Student: The target is a HEAT repeat domain-containing protein from Pseudomonadota, possibly just one domain of it: MKLNAWNEIVSGLSNPDVTTCVEAASRLHASAAPEDIPRLLSLLDSDDFFVREAAAWPLAELAGPVALPQLLKAYQRGFEEGHDNDGFSAALLEIPALFGPEATRAIASFAATVEGKIKGHALWLLEFCDKDGEAGSSGG

The starting design is a 75-residue minibinder: SEEERERNLEYRFLRIRYHFVRQAEAAGVDEETAVSLFSDLFEYLLRRSGSIEEALDDMLRELIKLIIANAKARR

Predicted structure:
Amino acid sequence: MKLNAWNEIVSGLSNPDVTTCVEAASRLHASAAPEDIPRLLSLLDSDDFFVREAAAWPLAELAGPVALPQLLKAYQRGFEEGHDNDGFSAALLEIPALFGPEATRAIASFAATVEGKIKGHALWLLEFCDKDGEAGSSGG
Amino acid sequence: SEEERERNLEYRFLRIRYHFVRQAEAAGVDEETAVSLFSDLFEYLLRRSGSIEEALDDMLRELIKLIIANAKARR
Repeated sequence: MKLNAWNEIVSGLSNPDVTTCVEAASRLHASAAPEDIPRLLSLLDSDDFFVREAAAWPLAELAGPVALPQLLKAYQRGFEEGHDNDGFSAALLEIPALFGPEATRAIASFAATVEGKIKGHALWLLEFCDKDGEAGSSGG
Repeated sequence: SEEERERNLEYRFLRIRYHFVRQAEAAGVDEETAVSLFSDLFEYLLRRSGSIEEALDDMLRELIKLIIANAKARR
């Protein structure tokens, strides 16, 4: 995505007008490309939970298994701030949906390296891998 | 505040609708039909529960089912 288009989208994400903010999030999701992954990771560090959630969808689709540590950290931050995180949960579920066995391996491997709430989130995602019938054979 | 709560509910509604339409399109449903399905289902769920919050929770659950169904169809 061109830098000018990126800057316009990101400016819209912080807009107090709901329609403008949602349109920016939709444009971010529709237009994001692999070249935008570093910038999407930066948006996961935003103090605005909506900005983090808006970035989570395209990042999960483009690089979910690789970006898992950053995604789950941002996911946990939303709970610590007292937000309803259901939209972020749905974005994370794209990872097992889109990446199949790669997601199973990445999630299981990451879960083995962390503790506490982050581990709990990773184990939650694994439940959706197991329903595909491949999680038991690949993780196993 | 009540204003903040209402904005958050509107954000949730519009964001869930966007992703629902995207997932329905991935399943072969055209955009206009997907928007109509979302609207009809949301009105049904709202009438059933009487709560916007519960209807949105239920719509999110339907979105998650669609994500999982689309994943299985890709196999």

Where do they meet?

Tutor: The binder's first helix runs along target Val18, Val22, Glu53 and His29, and its third lies against target Asp86, Leu93 and Ala97. Both reach target Trp57 and Glu94. Every structure and binding effect here is a computational prediction, not a measurement. Each mutant alters the working design, meaning the best binder so far.

Student: Binder Glu10 touches target Val18, while Arg15 lies against target Val22 and Ala25 and pairs with Glu53. Is the design predicted to bind better with glutamate 10 to leucine and arginine 15 to serine?

Tutor: No, it is predicted to bind far worse. Leucine keeps its contact, but the short serine loses the salt bridge and most of the packing, which is the likelier cause.

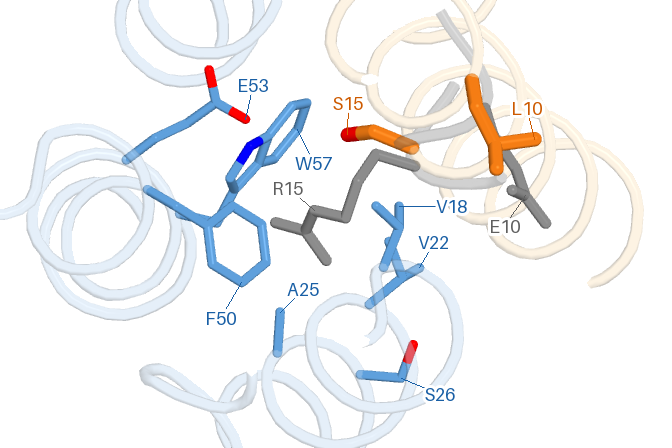
Binder Leu10 and Ser15 near target Val18, Val22 and Glu53, with old side chains gray, new ones orange and target residues blue. Throughout, dashed lines are the polar contacts of just the one model drawn; the text counts only contacts that most of the models share.

Student: How do histidine 19 to valine and isoleucine 64 to tryptophan affect recognition? The histidine rests on target His29 and Trp57, the isoleucine on target Leu93.

Tutor: Predicted recognition suffers badly, and no reliable complex emerges. Valine may be too short, or tryptophan too bulky.

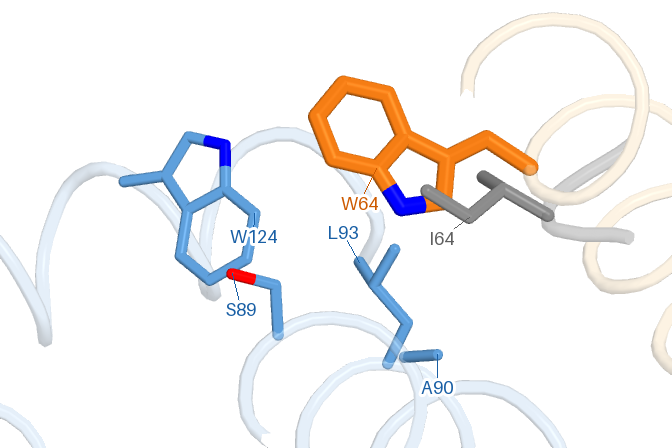
Isoleucine 64 to tryptophan, near target Ala90 and Leu93.

Student: Take tyrosine 18 to serine, aspartate 57 to valine, isoleucine 67 to asparagine and arginine 74 to leucine. In order, the originals hydrogen-bond to target Ser26 and His29, sit near Asp84 and Asp86, touch Trp57 and Glu94, and graze Ala97 and Leu98. Gain or loss?

Tutor: A large predicted loss. Serine and asparagine hydrogen-bond to target Ser26 and Glu94 respectively, but the old packing disappears. Those bonds, and removing a repulsive charge, apparently cannot compensate.

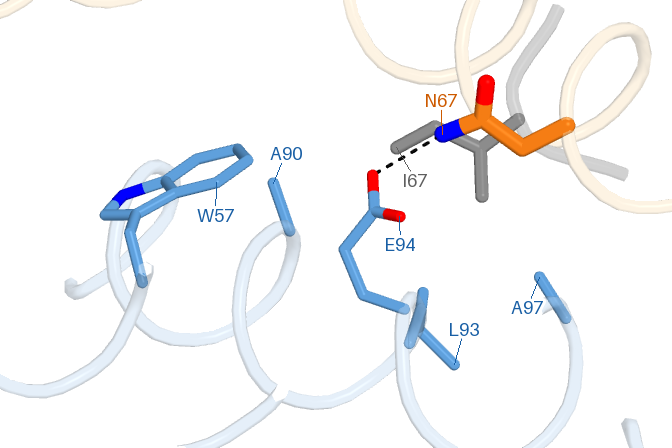
Isoleucine 67 to asparagine, near target Trp57 and Glu94.

Student: Is modelled binding better with arginine 15 to tyrosine, isoleucine 67 to valine, isoleucine 68 to glycine and arginine 74 to lysine? The first two contact target Glu53 and Trp57 respectively, the others little or nothing.

Tutor: No, far worse in the prediction, with no dependable placement. The charge facing target Glu53 is gone, and glycine may also loosen the helix.

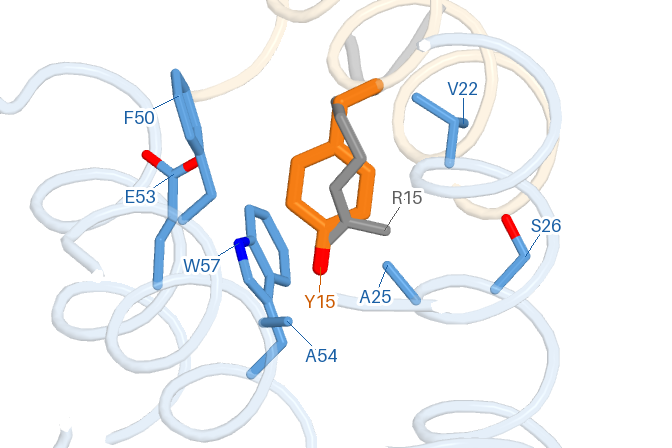
Arginine 15 to tyrosine, near target Val22, Glu53 and Trp57.

Student: What happens to recognition with tyrosine 11 to arginine, arginine 15 to serine, glutamine 23 to tyrosine and leucine 60 to glutamine? The originals meet target Cys21 and Val22, Glu53, Glu94, and Asp86, respectively.

Tutor: It is predicted to suffer. Binder Arg11 reaches target Phe50, Tyr23 keeps the hydrogen bond to target Glu94, and Gln60 bonds to the backbone of target Asp86. But the Glu53 salt bridge goes, as do binder Tyr18's and His19's contacts with target His29, possibly masking a useful mutation.

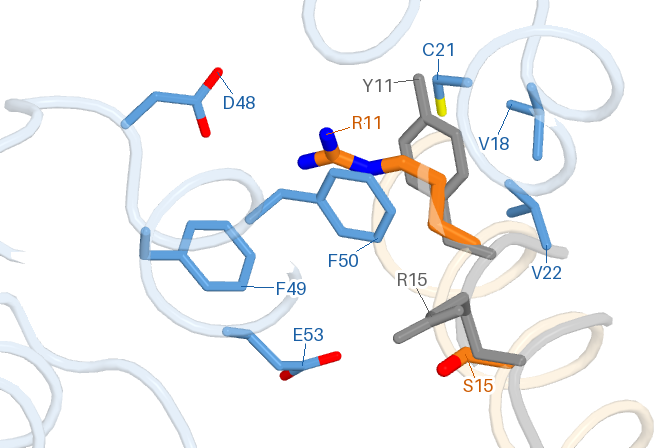
Binder Arg11 and Ser15, near target Cys21, Phe50 and Glu53.

Student: Would isoleucine 64 to leucine alone, against target Leu93, be a gain or a loss?

Tutor: A predicted loss. Leucine touches the same residue, so the contacts don't explain it. Perhaps isoleucine's branching fits better.

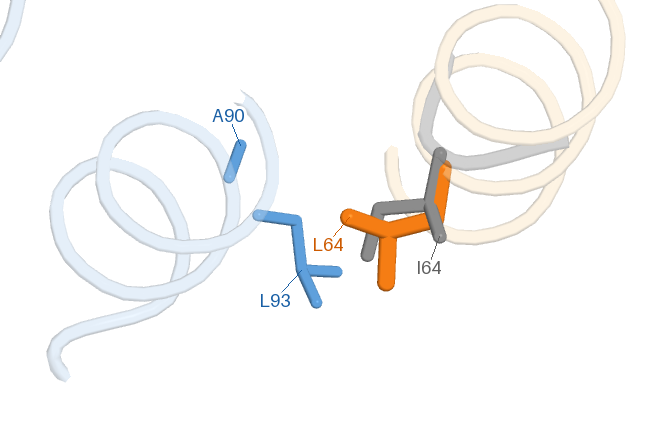
Isoleucine 64 to leucine, beside target Ala90 and Leu93.

Student: Is the design expected to bind better with arginine 7 to leucine, tyrosine 11 to glutamine, leucine 14 to glycine and isoleucine 64 to leucine? The first three cover target Val18, Cys21 and Val22, and the fourth meets target Leu93.

Tutor: No, the prediction is far worse and the binder's position uncertain. Stripping cover from that hydrophobic patch probably adds to the cost of binder Leu64.

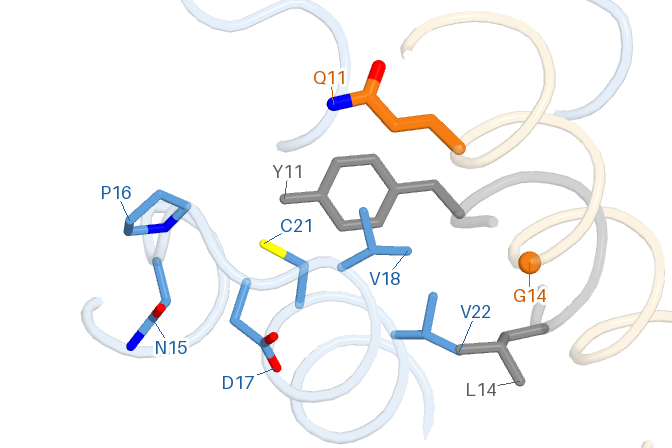
Binder Gln11 and Gly14, near target Val18, Cys21 and Val22.

Student: Help me understand recognition with arginine 15 to tryptophan and alanine 71 to glutamate. The arginine pairs with target Glu53, and the alanine touches target Ala97.

Tutor: It falls sharply in the prediction, leaving no trustworthy arrangement. Tryptophan cannot form the salt bridge, and glutamate brings another negative charge toward an acidic surface. Either could matter.

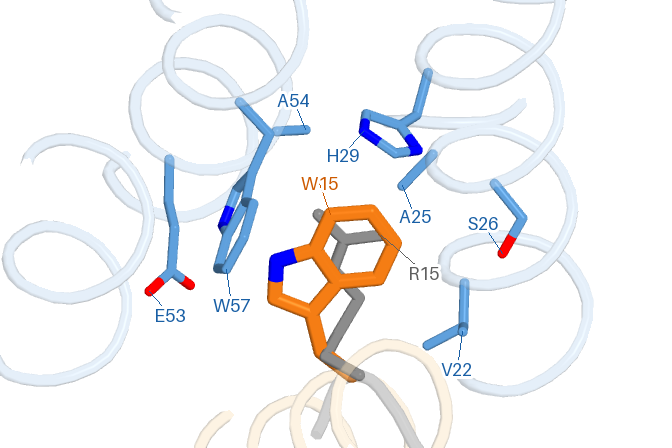
Arginine 15 to tryptophan, near target Val22, Glu53 and Trp57.

Student: Consider arginine 7 to methionine, isoleucine 67 to phenylalanine, arginine 74 to asparagine and arginine 75 to lysine. The first touches target Val18, the second target Trp57 and Glu94, and the others only brush the target. Gain or loss?

Tutor: A heavy predicted loss, without a credible docking. Phenylalanine may crowd its site, and two positive charges vanish, but neither effect is isolated.

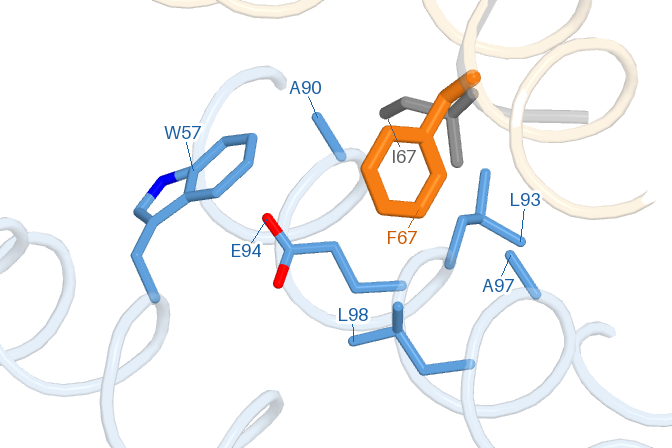
Isoleucine 67 to phenylalanine, near target Trp57, Leu93 and Glu94.

Student: Is computed binding better with arginine 7 to glutamate and leucine 60 to histidine? They start against target Val18 and Asp86, respectively.

Tutor: No, it is expected to be much worse. Histidine bonds to the backbone of target Asp86, but glutamate makes no lasting contact. The binder shifts, and its Arg12 loses a salt bridge to target Asp84. The charge reversal may be responsible.

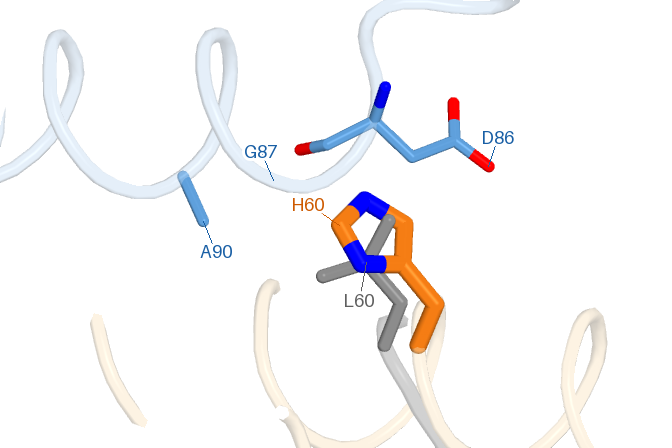
Leucine 60 to histidine, near target Asp86, Gly87 and Ala90.

Student: How does recognition respond to arginine 7 to lysine, leucine 14 to valine, arginine 15 to serine and isoleucine 68 to valine? The first three touch target Val18, Val22 and Glu53 respectively, and the fourth has no stable partner.

Tutor: Predicted recognition suffers greatly, with no convincing complex. Shortening neighboring residues 14 and 15 on the binder probably uncovers target Val22 as well as breaking the salt bridge.

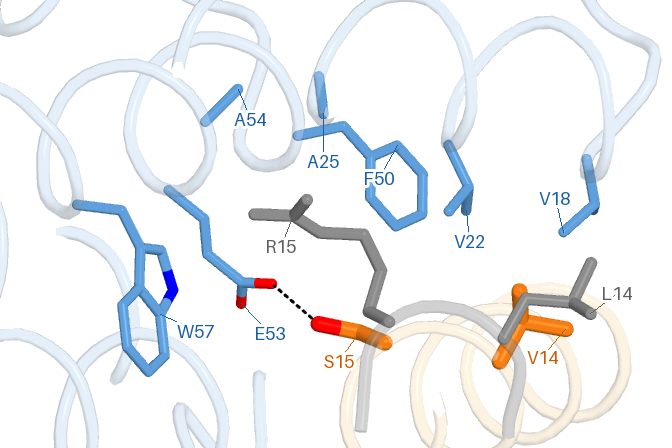
Binder Val14 and Ser15, near target Val22, Ala25 and Glu53.

Student: Would histidine 19 to tryptophan, against target His29 and Trp57, be a gain or a loss?

Tutor: A large predicted loss. Tryptophan keeps both partners, but binder Arg15 stops packing against target Ala25, and binder Tyr18 against target His29. The bigger ring seems to displace its neighbors.

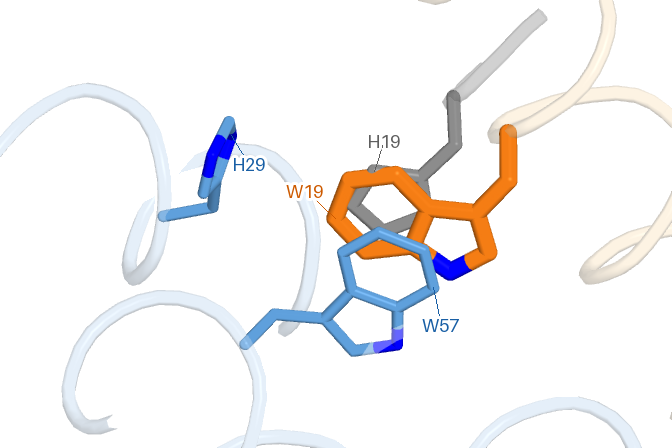
Histidine 19 to tryptophan, beside target His29 and Trp57.

Student: Is the design predicted to bind better with arginine 22 to glutamine and alanine 34 to glycine? Neither original touches the target consistently.

Tutor: Yes, it is predicted to bind better, and this becomes the working design. Glutamine only grazes target His29, glycine on the second helix stays out of contact, and binder Arg75 gains a hydrogen bond to the backbone of target Pro96. The contacts offer no clear explanation.

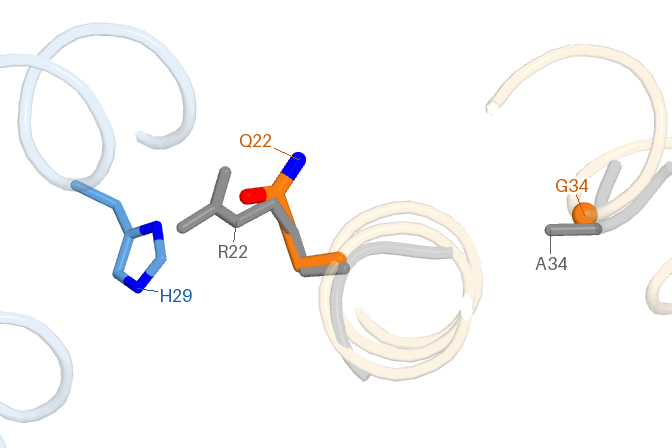
Binder Gln22 and Gly34, shown with target His29.

Student: What about recognition with glutamate 10 to valine, leucine 14 to histidine, arginine 15 to tyrosine and leucine 60 to phenylalanine? The originals meet target Val18, Val22, Glu53 and Asp86, respectively.

Tutor: It suffers severely in the prediction. All four make contacts, with tyrosine hydrogen-bonding to target Trp57. Yet the Glu53 salt bridge is lost and binder Tyr18 leaves target His29, which probably outweighs the new packing.

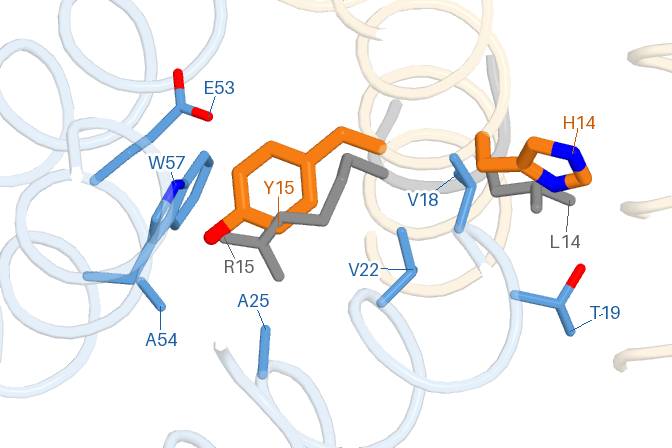
Binder His14 and Tyr15, near target Val22, Glu53 and Trp57.

Student: In the working design, Tyr11 lies against target Cys21, Val22 and Phe50 and hydrogen-bonds to Glu53. Would tyrosine 11 to arginine alone be a gain or a loss?

Tutor: A predicted gain, and it is carried forward. Arginine loses the hydrogen bond but keeps the packing, and binder Arg15 now reaches target Phe50 too. Its long stem plausibly covers the patch while its charge suits the acidic surroundings. The earlier mutant containing it may have been held back by its other mutations.

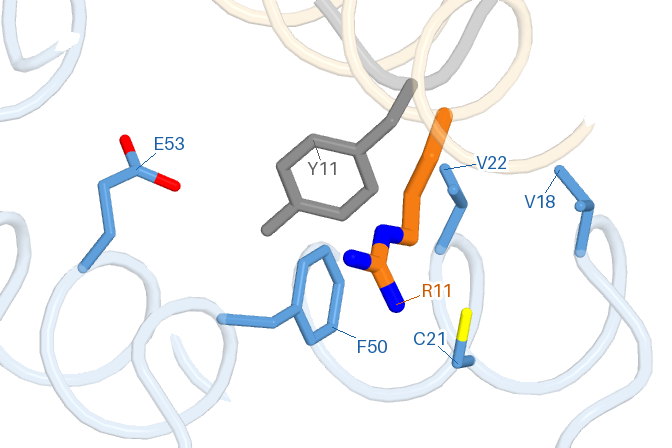
Tyrosine 11 to arginine, near target Cys21, Val22, Phe50 and Glu53.

Student: Is modelled binding better with tyrosine 18 to phenylalanine and leucine 60 to arginine? The tyrosine touches target Ser26 and hydrogen-bonds to His29, and the leucine rests on target Asp86 and Gly87.

Tutor: No, it is predicted to be far worse, although arginine forms a salt bridge with target Asp86. Phenylalanine lacks the hydroxyl, and both it and binder His19 lose target His29. That suggests the hydroxyl matters, though arginine could share the blame.

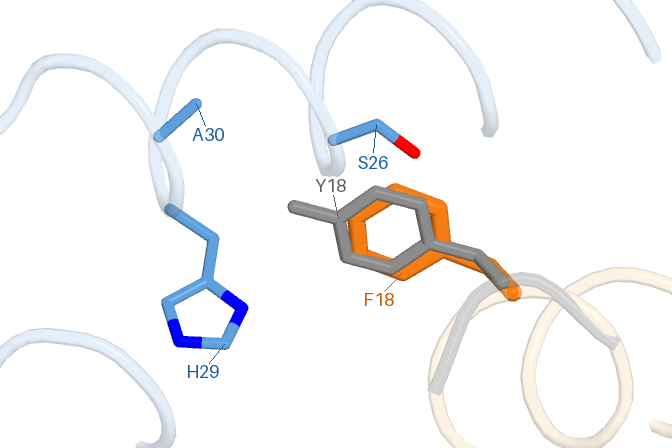
Tyrosine 18 to phenylalanine, near target Ser26, His29 and Ala30.

Student: How is recognition affected by glutamine 23 to aspartate, alanine 26 to lysine, leucine 60 to glutamine and alanine 71 to glycine? In order, the originals hydrogen-bond to target Glu94, have no regular partner, touch Asp86 and Gly87, and touch Ala97.

Tutor: Predicted recognition improves, and all four are kept. Lysine forms a salt bridge with target Glu94, and glutamine bonds to the backbone of target Asp86. These may outweigh aspartate's repulsion from Glu94 and glycine's fainter contact with Ala97, but no single mutation can be credited.

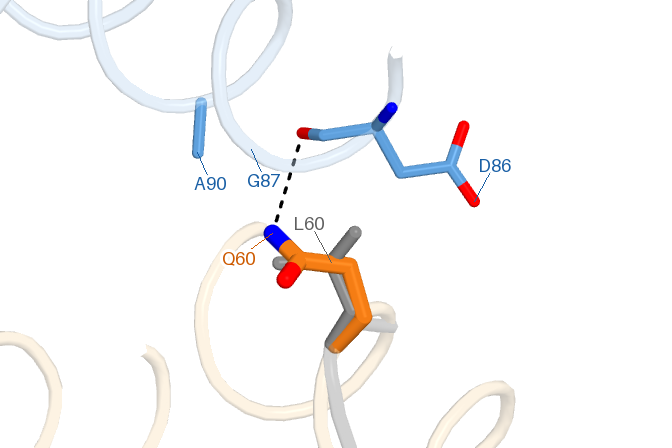
Leucine 60 to glutamine, near target Asp86, Gly87 and Ala90.

Student: Which design is best overall?

Tutor: This one, which has a confidently modelled interface and is predicted to bind far better than the start: SEEERERNLERRFLRIRYHFVQDAEKAGVDEETGVSLFSDLFEYLLRRSGSIEEALDDMQRELIKLIIANGKARR

It carries Arg11, Gln22, Asp23, Lys26, Gly34, Gln60 and Gly71.

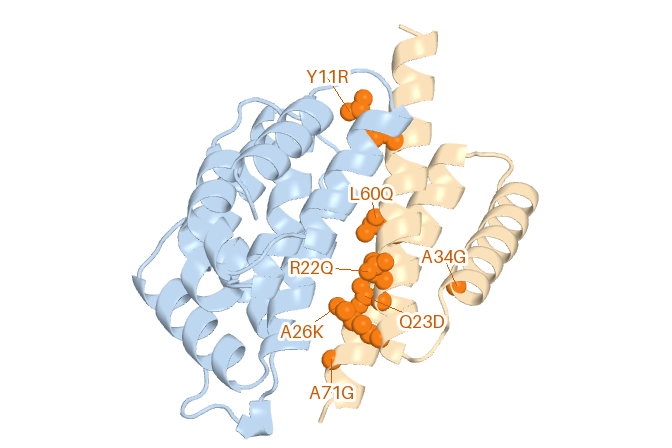
The final complex, with the target pale blue, the binder pale orange and changed side chains as orange spheres.

Student: So what does this target want from a binder?

Tutor: The predictions favor long side chains over its Val18, Val22 and Phe50 patch, supplied by binder Arg7, Arg11, Leu14 and Arg15. They also favor positive charges facing its acids: binder Arg15 to Glu53, Arg12 to Asp84, Lys26 to Glu94 and Arg75 to Asp130. Every mutant replacing Arg15 fares worse, though none changes it alone.

Around target His29, they favor binder Tyr18 with its hydroxyl and the modest ring of His19. On the third helix, they favor isoleucines at 64 and 67 against target Ala90, Leu93 and Trp57, and accept glutamine at 60 beside target Asp86.

They argue against tryptophan at binder position 19, even leucine at 64, and probably any mutation that buys a new contact at the expense of those with target His29 or Glu53.